Biochemist: How does this 65-residue minibinder sit on its target, an SH2 domain-containing protein?

Target: MLSKAASVECISPVSPRAPDAKMLEELNAEPWYQGEMSRKEAEGLLEKDGDFLVRKSTTNPGSFVLTGMHHGQAKHLLLVDPEGTIRTKDRVFDSISHLISHQLESSLPIVSAGSELCLQQPVERKQ

Starting binder: QKKEKIREAAREIQEFFRKNGLPVPLLEEDGDDFYFNSYMYKSSGEEKLYKEALYLFNLIKKALQ

Co-folded model of the target and the binder:
């Protein structure tokens, strides 16, 4: 009965859209978070399939991009949708750190229509 | 200027998405290169429209070379 179109709406309204200081603190602690980084620089850090990192866009402040290698091609995915939600097909995540931990632990690919990205080897920030 | 015309084309494509209530793709600039980024999750219809918008954007970029 409460079947179809309403499911997405039930999730979005509870979370504030603005960057959460706690989420940013968690993200900055992650070795795979590169901070602000250009697209070309990020692609240069990917050596093999399964390599990935998260970066802050130089063009769109506040935009976080998952950059990873899939079948020899770099893929760039916006992690936060326009409503402020971090989601895959199957679930909603509390933070980018939560998403990345889940994908690494589960070894499941991030799947969307027309794309697939497995997270296997985090590219870590140099000290 | 070629860069500003490319930005204008991107904004027109983005306005199409906005007017239709679709997730608006974001323009990323890196030097002289311009890219659209899509979202981690997209429905099949959203993905199809995004791919069509990318194709159009790439044609416009080539025409402005």
């Amino acid at each position: 009965m409460l079947s179809k179109a309403a499911s997405v709406e039930c999730i979005s309204p509870v979370s504030p859209r603005a960057p959460d200081a706690k989420m940013l603190e968690e993200l900055n602690a992650e070795p795979w978070y590169q901070g602000e980084m250009s697209r070309k620089e990020a692609e240069g850090l990917l050596e093999k399939d399964g390599d990935f990192l998260v970066r802050k866009s130089t063009t769109n402040p506040g935009s976080f991009v998952l950059t990873g290698m899939h079948h020899g091609q770099a893929k760039h995915l916006l992690l936060v949708d326009p409503e402020g939600t971090i989601r895959t097909k199957d679930r909603v995540f509390d933070s980018i750190s939560h998403l990345i931990s889940h994908q690494l632990e589960s070894s499941l690919p991030i799947v969307s229509a027309g794309s697939e990205l497995c997270l296997q080897q985090p590219v870590e920030r140099k000290q | 200027q070629k860069k500003e015309k490319i930005r204008e084309a991107a904004r027109e494509i983005q306005e199409f998405f906005r007017k239709n209530g679709l997730p608006v793709p974001l323009l990323e600039e890196d030097g002289d290169d311009f890219y659209f980024n899509s979202y981690m999750y997209k429905s099949s219809g959203e993905e199809k429209l995004y791919k069509e918008a990318l194709y159009l954007f790439n044609l416009i970029k080539k025409a402005l070379q």

Structural biologist: Every structure and outcome here is predicted by a model, not measured. The binder's strands present Glu28 to target Arg39 and Arg55, and Asp33 to target Lys40. The following loop pairs with target Leu78's backbone and sets binder Met40 in a hydrophobic pocket. Each variant edits the template, the best design so far; an edited residue's contact partners are always the target's.

Biochemist: What about glutamate 28 to alanine, methionine 40 to leucine and tyrosine 41 to valine?

Structural biologist: Glu28 pairs with both arginines, Met40 occupies the pocket, and Tyr41 lies against Arg87, Thr88 and Lys89. The variant scores far below the template, with no reliable placement. Lost salt bridges may contribute, though no edit is isolated.

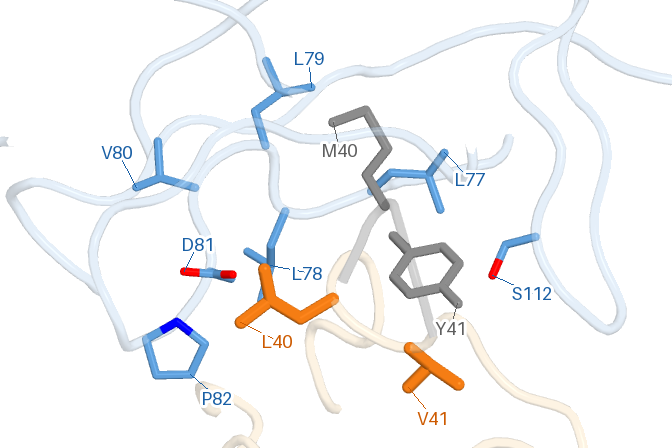
Methionine 40 to leucine and tyrosine 41 to valine, overlaid on the template pose near target Leu78 and Leu79 (old side chains gray, new orange, target blue). In every panel, a dashed line is a polar contact in that particular model; only those that persist from model to model count as bonds in the text.

Biochemist: Leucine 26 to isoleucine, tyrosine 35 to glutamine and lysine 42 to glutamine?

Structural biologist: Leu26 touches Asn60 and Leu78, Tyr35 touches Arg39, and Lys42's backbone hydrogen-bonds to Ser112. The predicted effect is negative. The first two positions keep their partners, but the position 42 bond and binder Asp33's salt bridge disappear, perhaps outweighing new hydrogen bonds elsewhere.

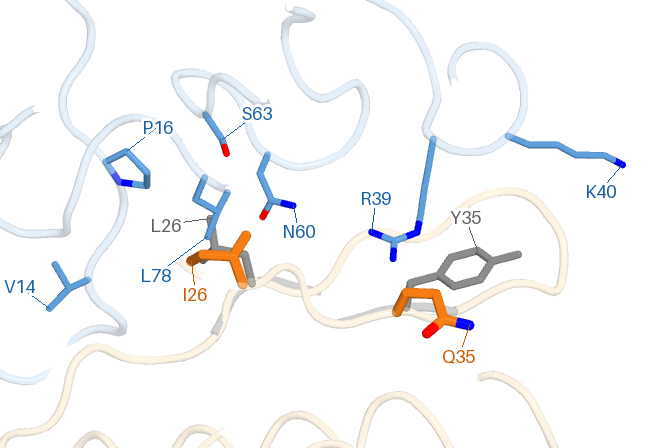
Leucine 26 to isoleucine and tyrosine 35 to glutamine, near target Arg39 and Asn60.

Biochemist: Methionine 40 to glutamine, lysine 42 to tryptophan and glutamate 47 to threonine?

Structural biologist: Met40's neighbors include Leu79, Leu99 and Ile110; Lys42 meets Ser112, and Glu47 Ala113. This is expected to hurt greatly. Gln40 loses both leucines and the Leu78 backbone bond, and Trp42 finds no steady partner. A polar amide probably suits the pocket poorly.

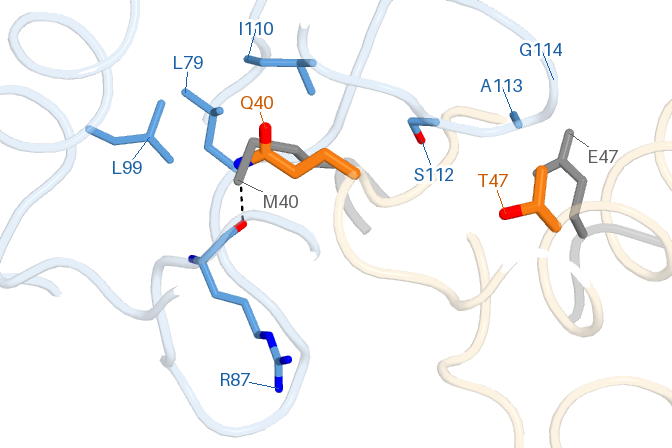
Methionine 40 to glutamine and glutamate 47 to threonine, near target Ile110 and Ala113.

Biochemist: Methionine 40 to isoleucine, glutamate 47 to serine and tyrosine 50 to phenylalanine?

Structural biologist: Met40 sits in the pocket, Glu47 touches Ala113, and Tyr50 has no stable contact. This scores above the template and replaces it. Ile40 nestles among Leu77, Leu79, Leu99 and Ile110, and Ser47 hydrogen-bonds to Ala113's backbone. Either could contribute; Phe50 remains unengaged.

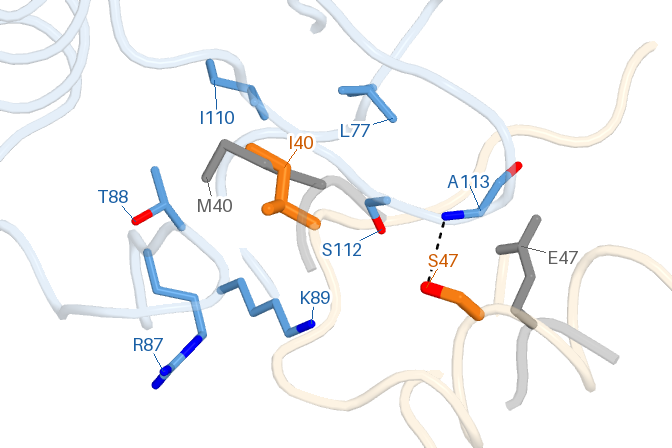
Methionine 40 to isoleucine and glutamate 47 to serine, near target Leu77, Ile110 and Ala113.

Biochemist: Lysine 42 to leucine?

Structural biologist: In this template, Lys42 lacks a steady partner. The edit is expected to enhance affinity and is carried forward. Leu42 rests against Ala113 and its backbone bonds to Ser112, suggesting that nonpolar packing steadies the loop.

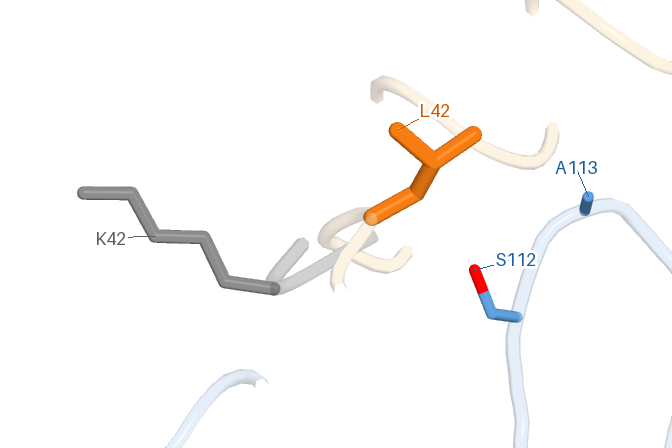
Lysine 42 to leucine near target Ser112 and Ala113, with the old binder overlaid on the new pose.

Biochemist: Lysine 51 to glutamine?

Structural biologist: Lys51 touches Gly114. The variant scores about level, so the template stays. Glutamine keeps that contact, which apparently needs no charge.

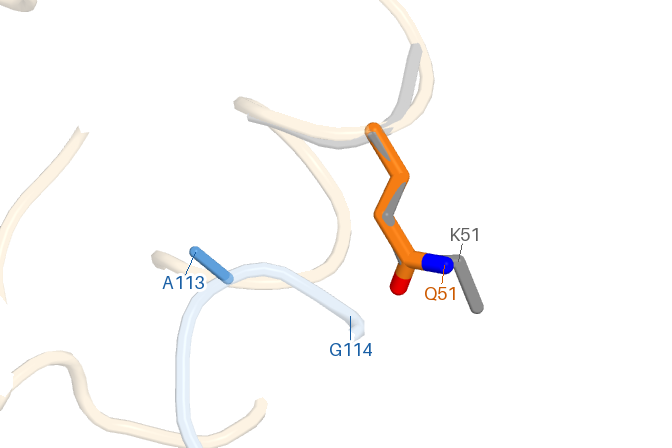
Lysine 51 to glutamine, near target Gly114.

Biochemist: Glutamate 28 to tyrosine, glutamate 29 to serine and tyrosine 41 to tryptophan?

Structural biologist: Glu28 bridges the arginines, Glu29's backbone bonds to Thr59, and Tyr41 now touches Asp81, Arg87 and Thr88. By the model, binding is far less likely. No dependable pose emerges, plausibly because the arginines lose their countercharge.

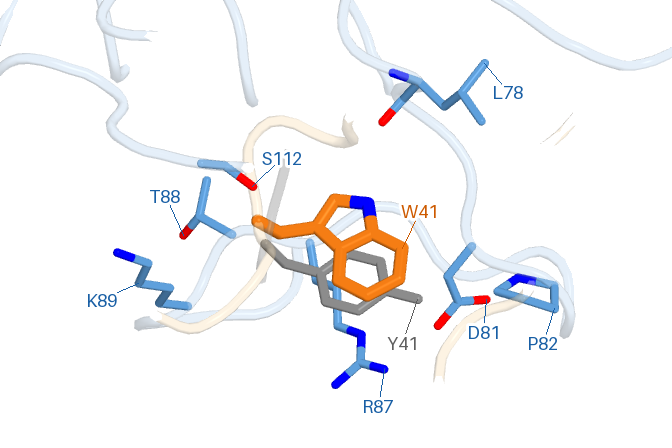
Tyrosine 41 to tryptophan, overlaid on the template pose near target Arg87 and Thr88.

Biochemist: Aspartate 30 to alanine, tyrosine 41 to glutamate and serine 43 to tyrosine?

Structural biologist: Asp30 bonds to Lys40's backbone, Tyr41 lies along Arg87 and Thr88, and Ser43 grazes Lys89. The predicted effect is strongly negative. Ala30 loses the bond, Glu41 shifts to Val111, and Tyr43 is unengaged. Binder Ile40 loses target Leu79 and Leu99, suggesting a displaced loop.

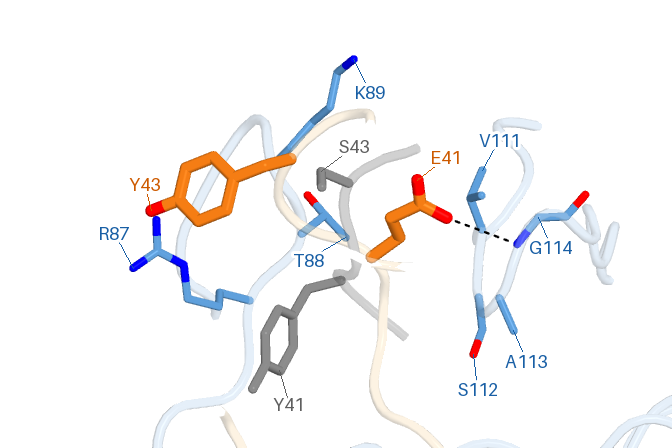
Tyrosine 41 to glutamate and serine 43 to tyrosine, near target Lys89 and Val111.

Biochemist: Serine 47 to arginine?

Structural biologist: Ser47 bonds to Ala113's backbone. The edit is expected to reduce affinity. Arg47 touches Ser112 and Ala113 without that bond, and binder Leu42 loses its contacts, probably through crowding.

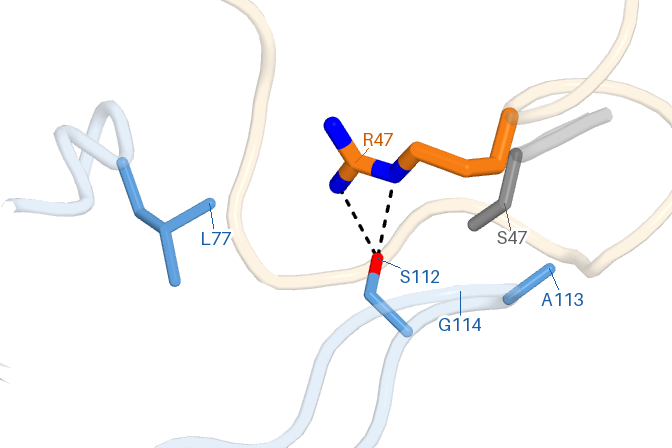
Serine 47 to arginine, near target Ser112 and Ala113.

Biochemist: Tyrosine 35 to arginine?

Structural biologist: Tyr35 leans on Arg39. The predicted effect is roughly neutral, and the template stays. Arg35 keeps that packing despite the like charge, while binder Asp33's salt bridge goes. The contacts don't explain this tolerance.

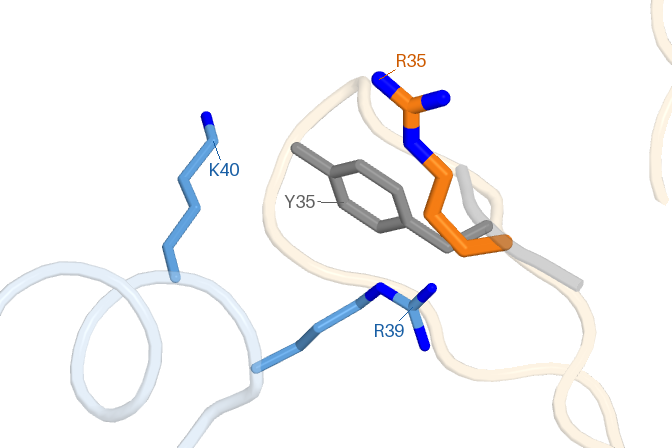
Tyrosine 35 to arginine, near target Arg39 and Lys40.

Biochemist: Glutamate 29 to aspartate, isoleucine 40 to tyrosine and lysine 51 to alanine?

Structural biologist: Glu29 bonds to Thr59, Ile40 fills the pocket, and Lys51 touches Gly114. This scores far below the template. Asp29 keeps its bond and Tyr40 adds others, including to Gln103, but Ala51 disengages, and binder Asp30 and Asp33 lose their bonds to target Lys40. The larger ring may shift the binder.

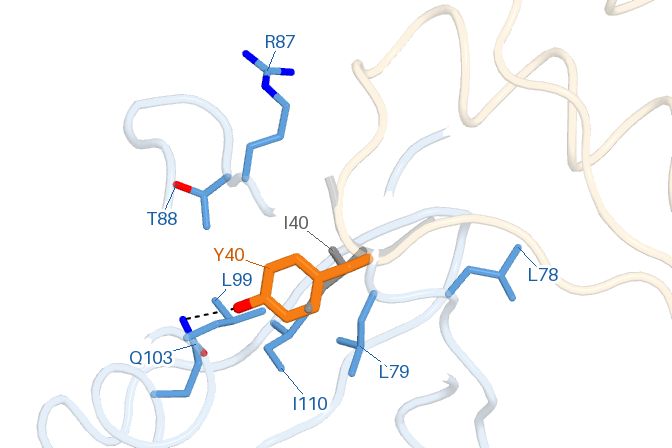
Isoleucine 40 to tyrosine, near target Leu99, Gln103 and Ile110.

Biochemist: Glutamate 28 to lysine?

Structural biologist: Glu28 forms salt bridges with Arg39 and Arg55. This edit alone makes binding far less likely, by the model, which cannot place the binder confidently. Repulsion probably replaces attraction.

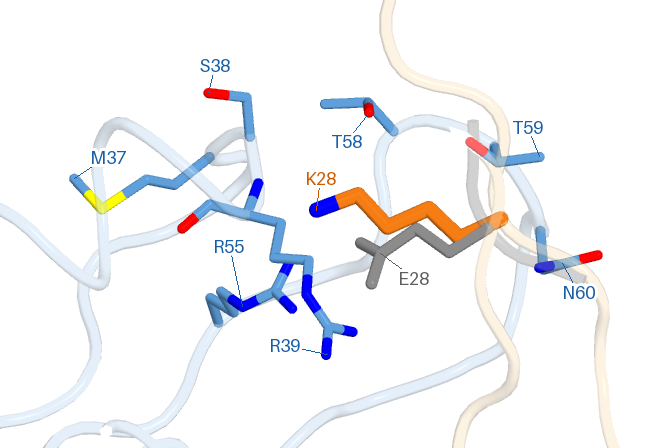
Glutamate 28 to lysine, overlaid on the template pose near target Arg39 and Arg55.

Biochemist: Leucine 42 to isoleucine, serine 47 to glutamate and phenylalanine 50 to tyrosine?

Structural biologist: All three currently touch Ala113. The variant is expected to hurt greatly. Ile42 only brushes Ser112, Tyr50 disengages, and Glu47 bonds to Gly114's backbone instead of Ala113's. Packing around Ala113 seems to loosen.

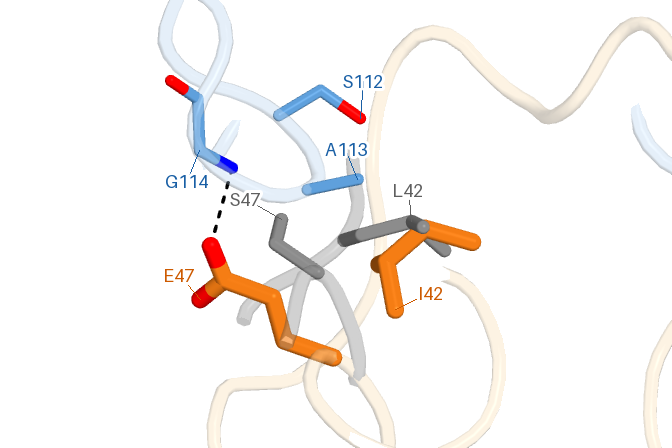
Leucine 42 to isoleucine and serine 47 to glutamate, near target Ala113 and Gly114.

Biochemist: Aspartate 33 to glutamate, tyrosine 39 to phenylalanine and leucine 42 to histidine?

Structural biologist: Asp33 pairs with Lys40, Tyr39 covers Leu78 and Val80 through Pro82, and Leu42 holds Ser112 and Ala113. Affinity is expected to fall sharply. Phe39 preserves its contacts, so Glu33's lost salt bridge and His42's faint contact are likelier causes.

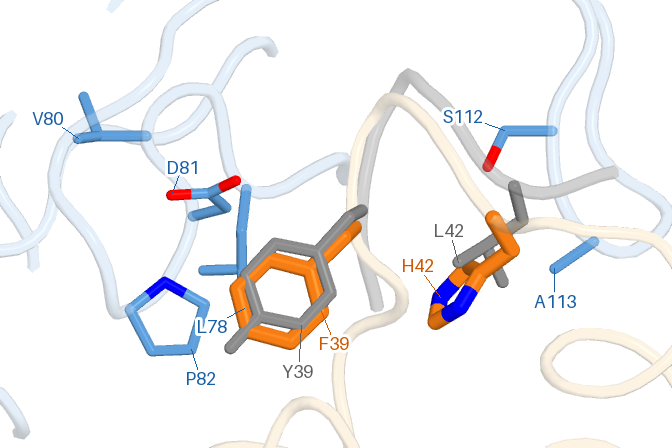
Tyrosine 39 to phenylalanine and leucine 42 to histidine, near target Pro82 and Ser112.

Biochemist: Glutamate 28 to tryptophan, tyrosine 41 to asparagine and serine 43 to glutamine?

Structural biologist: Glu28 engages the arginines, Tyr41 meets Asp81, Arg87 and Thr88, and Ser43 skims Lys89. The variant scores far below the template. Its placement is uncertain, plausibly reflecting the missing carboxylate again.

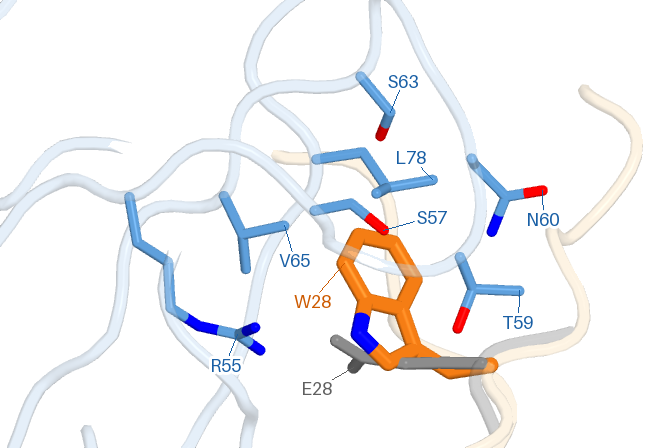
Glutamate 28 to tryptophan, overlaid on the template pose near target Arg55 and Ser57.

Biochemist: Leucine 26 to phenylalanine, tyrosine 35 to tryptophan and serine 43 to asparagine?

Structural biologist: Leu26 touches Asn60 and Leu78, Tyr35 meets Arg39, and Ser43 grazes Lys89. The predicted effect is negative. Those contacts persist, Phe26 adds Thr59 and Trp35 adds Lys40, so contacts don't explain the decline.

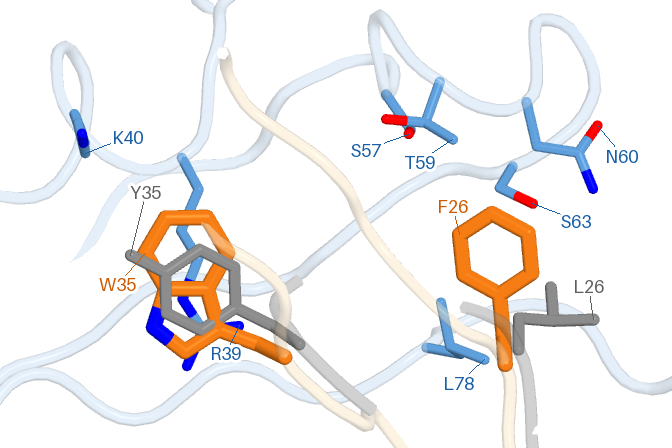
Leucine 26 to phenylalanine and tyrosine 35 to tryptophan, near target Lys40 and Thr59.

Biochemist: Leucine 42 to proline?

Structural biologist: Leu42 bonds to Ser112 and touches Ala113. The edit is expected to reduce affinity greatly. Pro42 touches Ser112 without bonding, while target Ala113 loses binder Ser47's bond and Phe50's packing. Proline's constrained backbone probably distorts the loop.

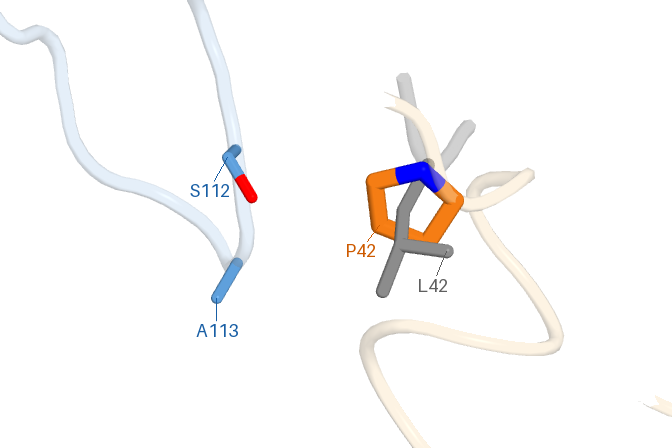
Leucine 42 to proline, near target Ser112 and Ala113.

Biochemist: Glutamate 28 to arginine, aspartate 33 to glutamate and serine 47 to phenylalanine?

Structural biologist: Glu28 pairs with the arginines, Asp33 with Lys40, and Ser47 bonds to Ala113. By the model, this is far less likely to bind. No trustworthy pose results; charge reversal at position 28 may be enough.

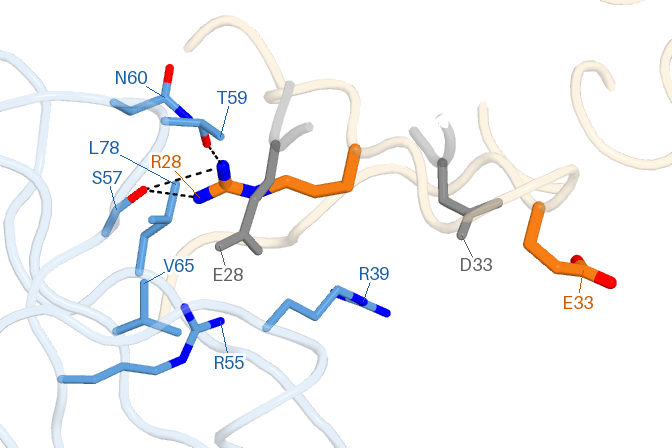
Glutamate 28 to arginine and aspartate 33 to glutamate, overlaid on the template pose near target Arg39 and Arg55.

Biochemist: Which design comes out best?

Structural biologist: The template carrying Ile40, Leu42, Ser47 and Phe50 scores far above the start, with a confidently predicted interface.

Final binder: QKKEKIREAAREIQEFFRKNGLPVPLLEEDGDDFYFNSYIYLSSGESKLFKEALYLFNLIKKALQ

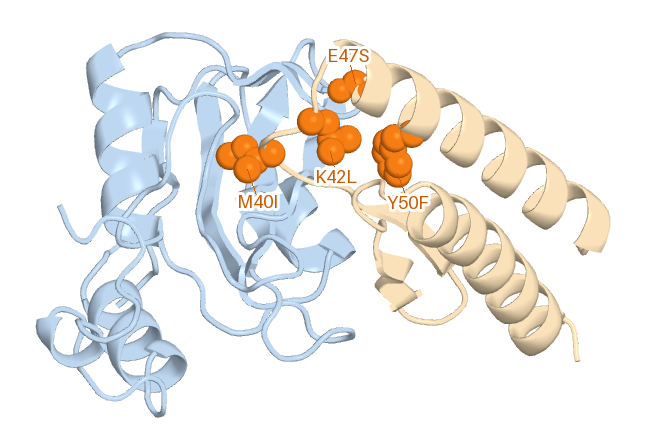
The final complex, target pale blue and binder pale orange, with changed side chains as orange spheres.

Biochemist: What does this target want from a binder?

Structural biologist: The predictions favor an acidic face, with binder Glu28 against target Arg39 and Arg55, and binder Asp30 and Asp33 beside target Lys40. In the binder's loop, they favor a medium-sized aliphatic residue at 40 flanked by aromatics, though those positions only change alongside others. Around target Ala113, they prefer leucine at binder position 42 and a small hydrogen-bonding residue at 47.

They disfavor removing or reversing the charge at binder position 28, proline at 42, arginine at 47, and probably polar or oversized residues at 40. Binder positions 35 and 51 tolerate some change, but extra contacts alone do not ensure better predicted binding.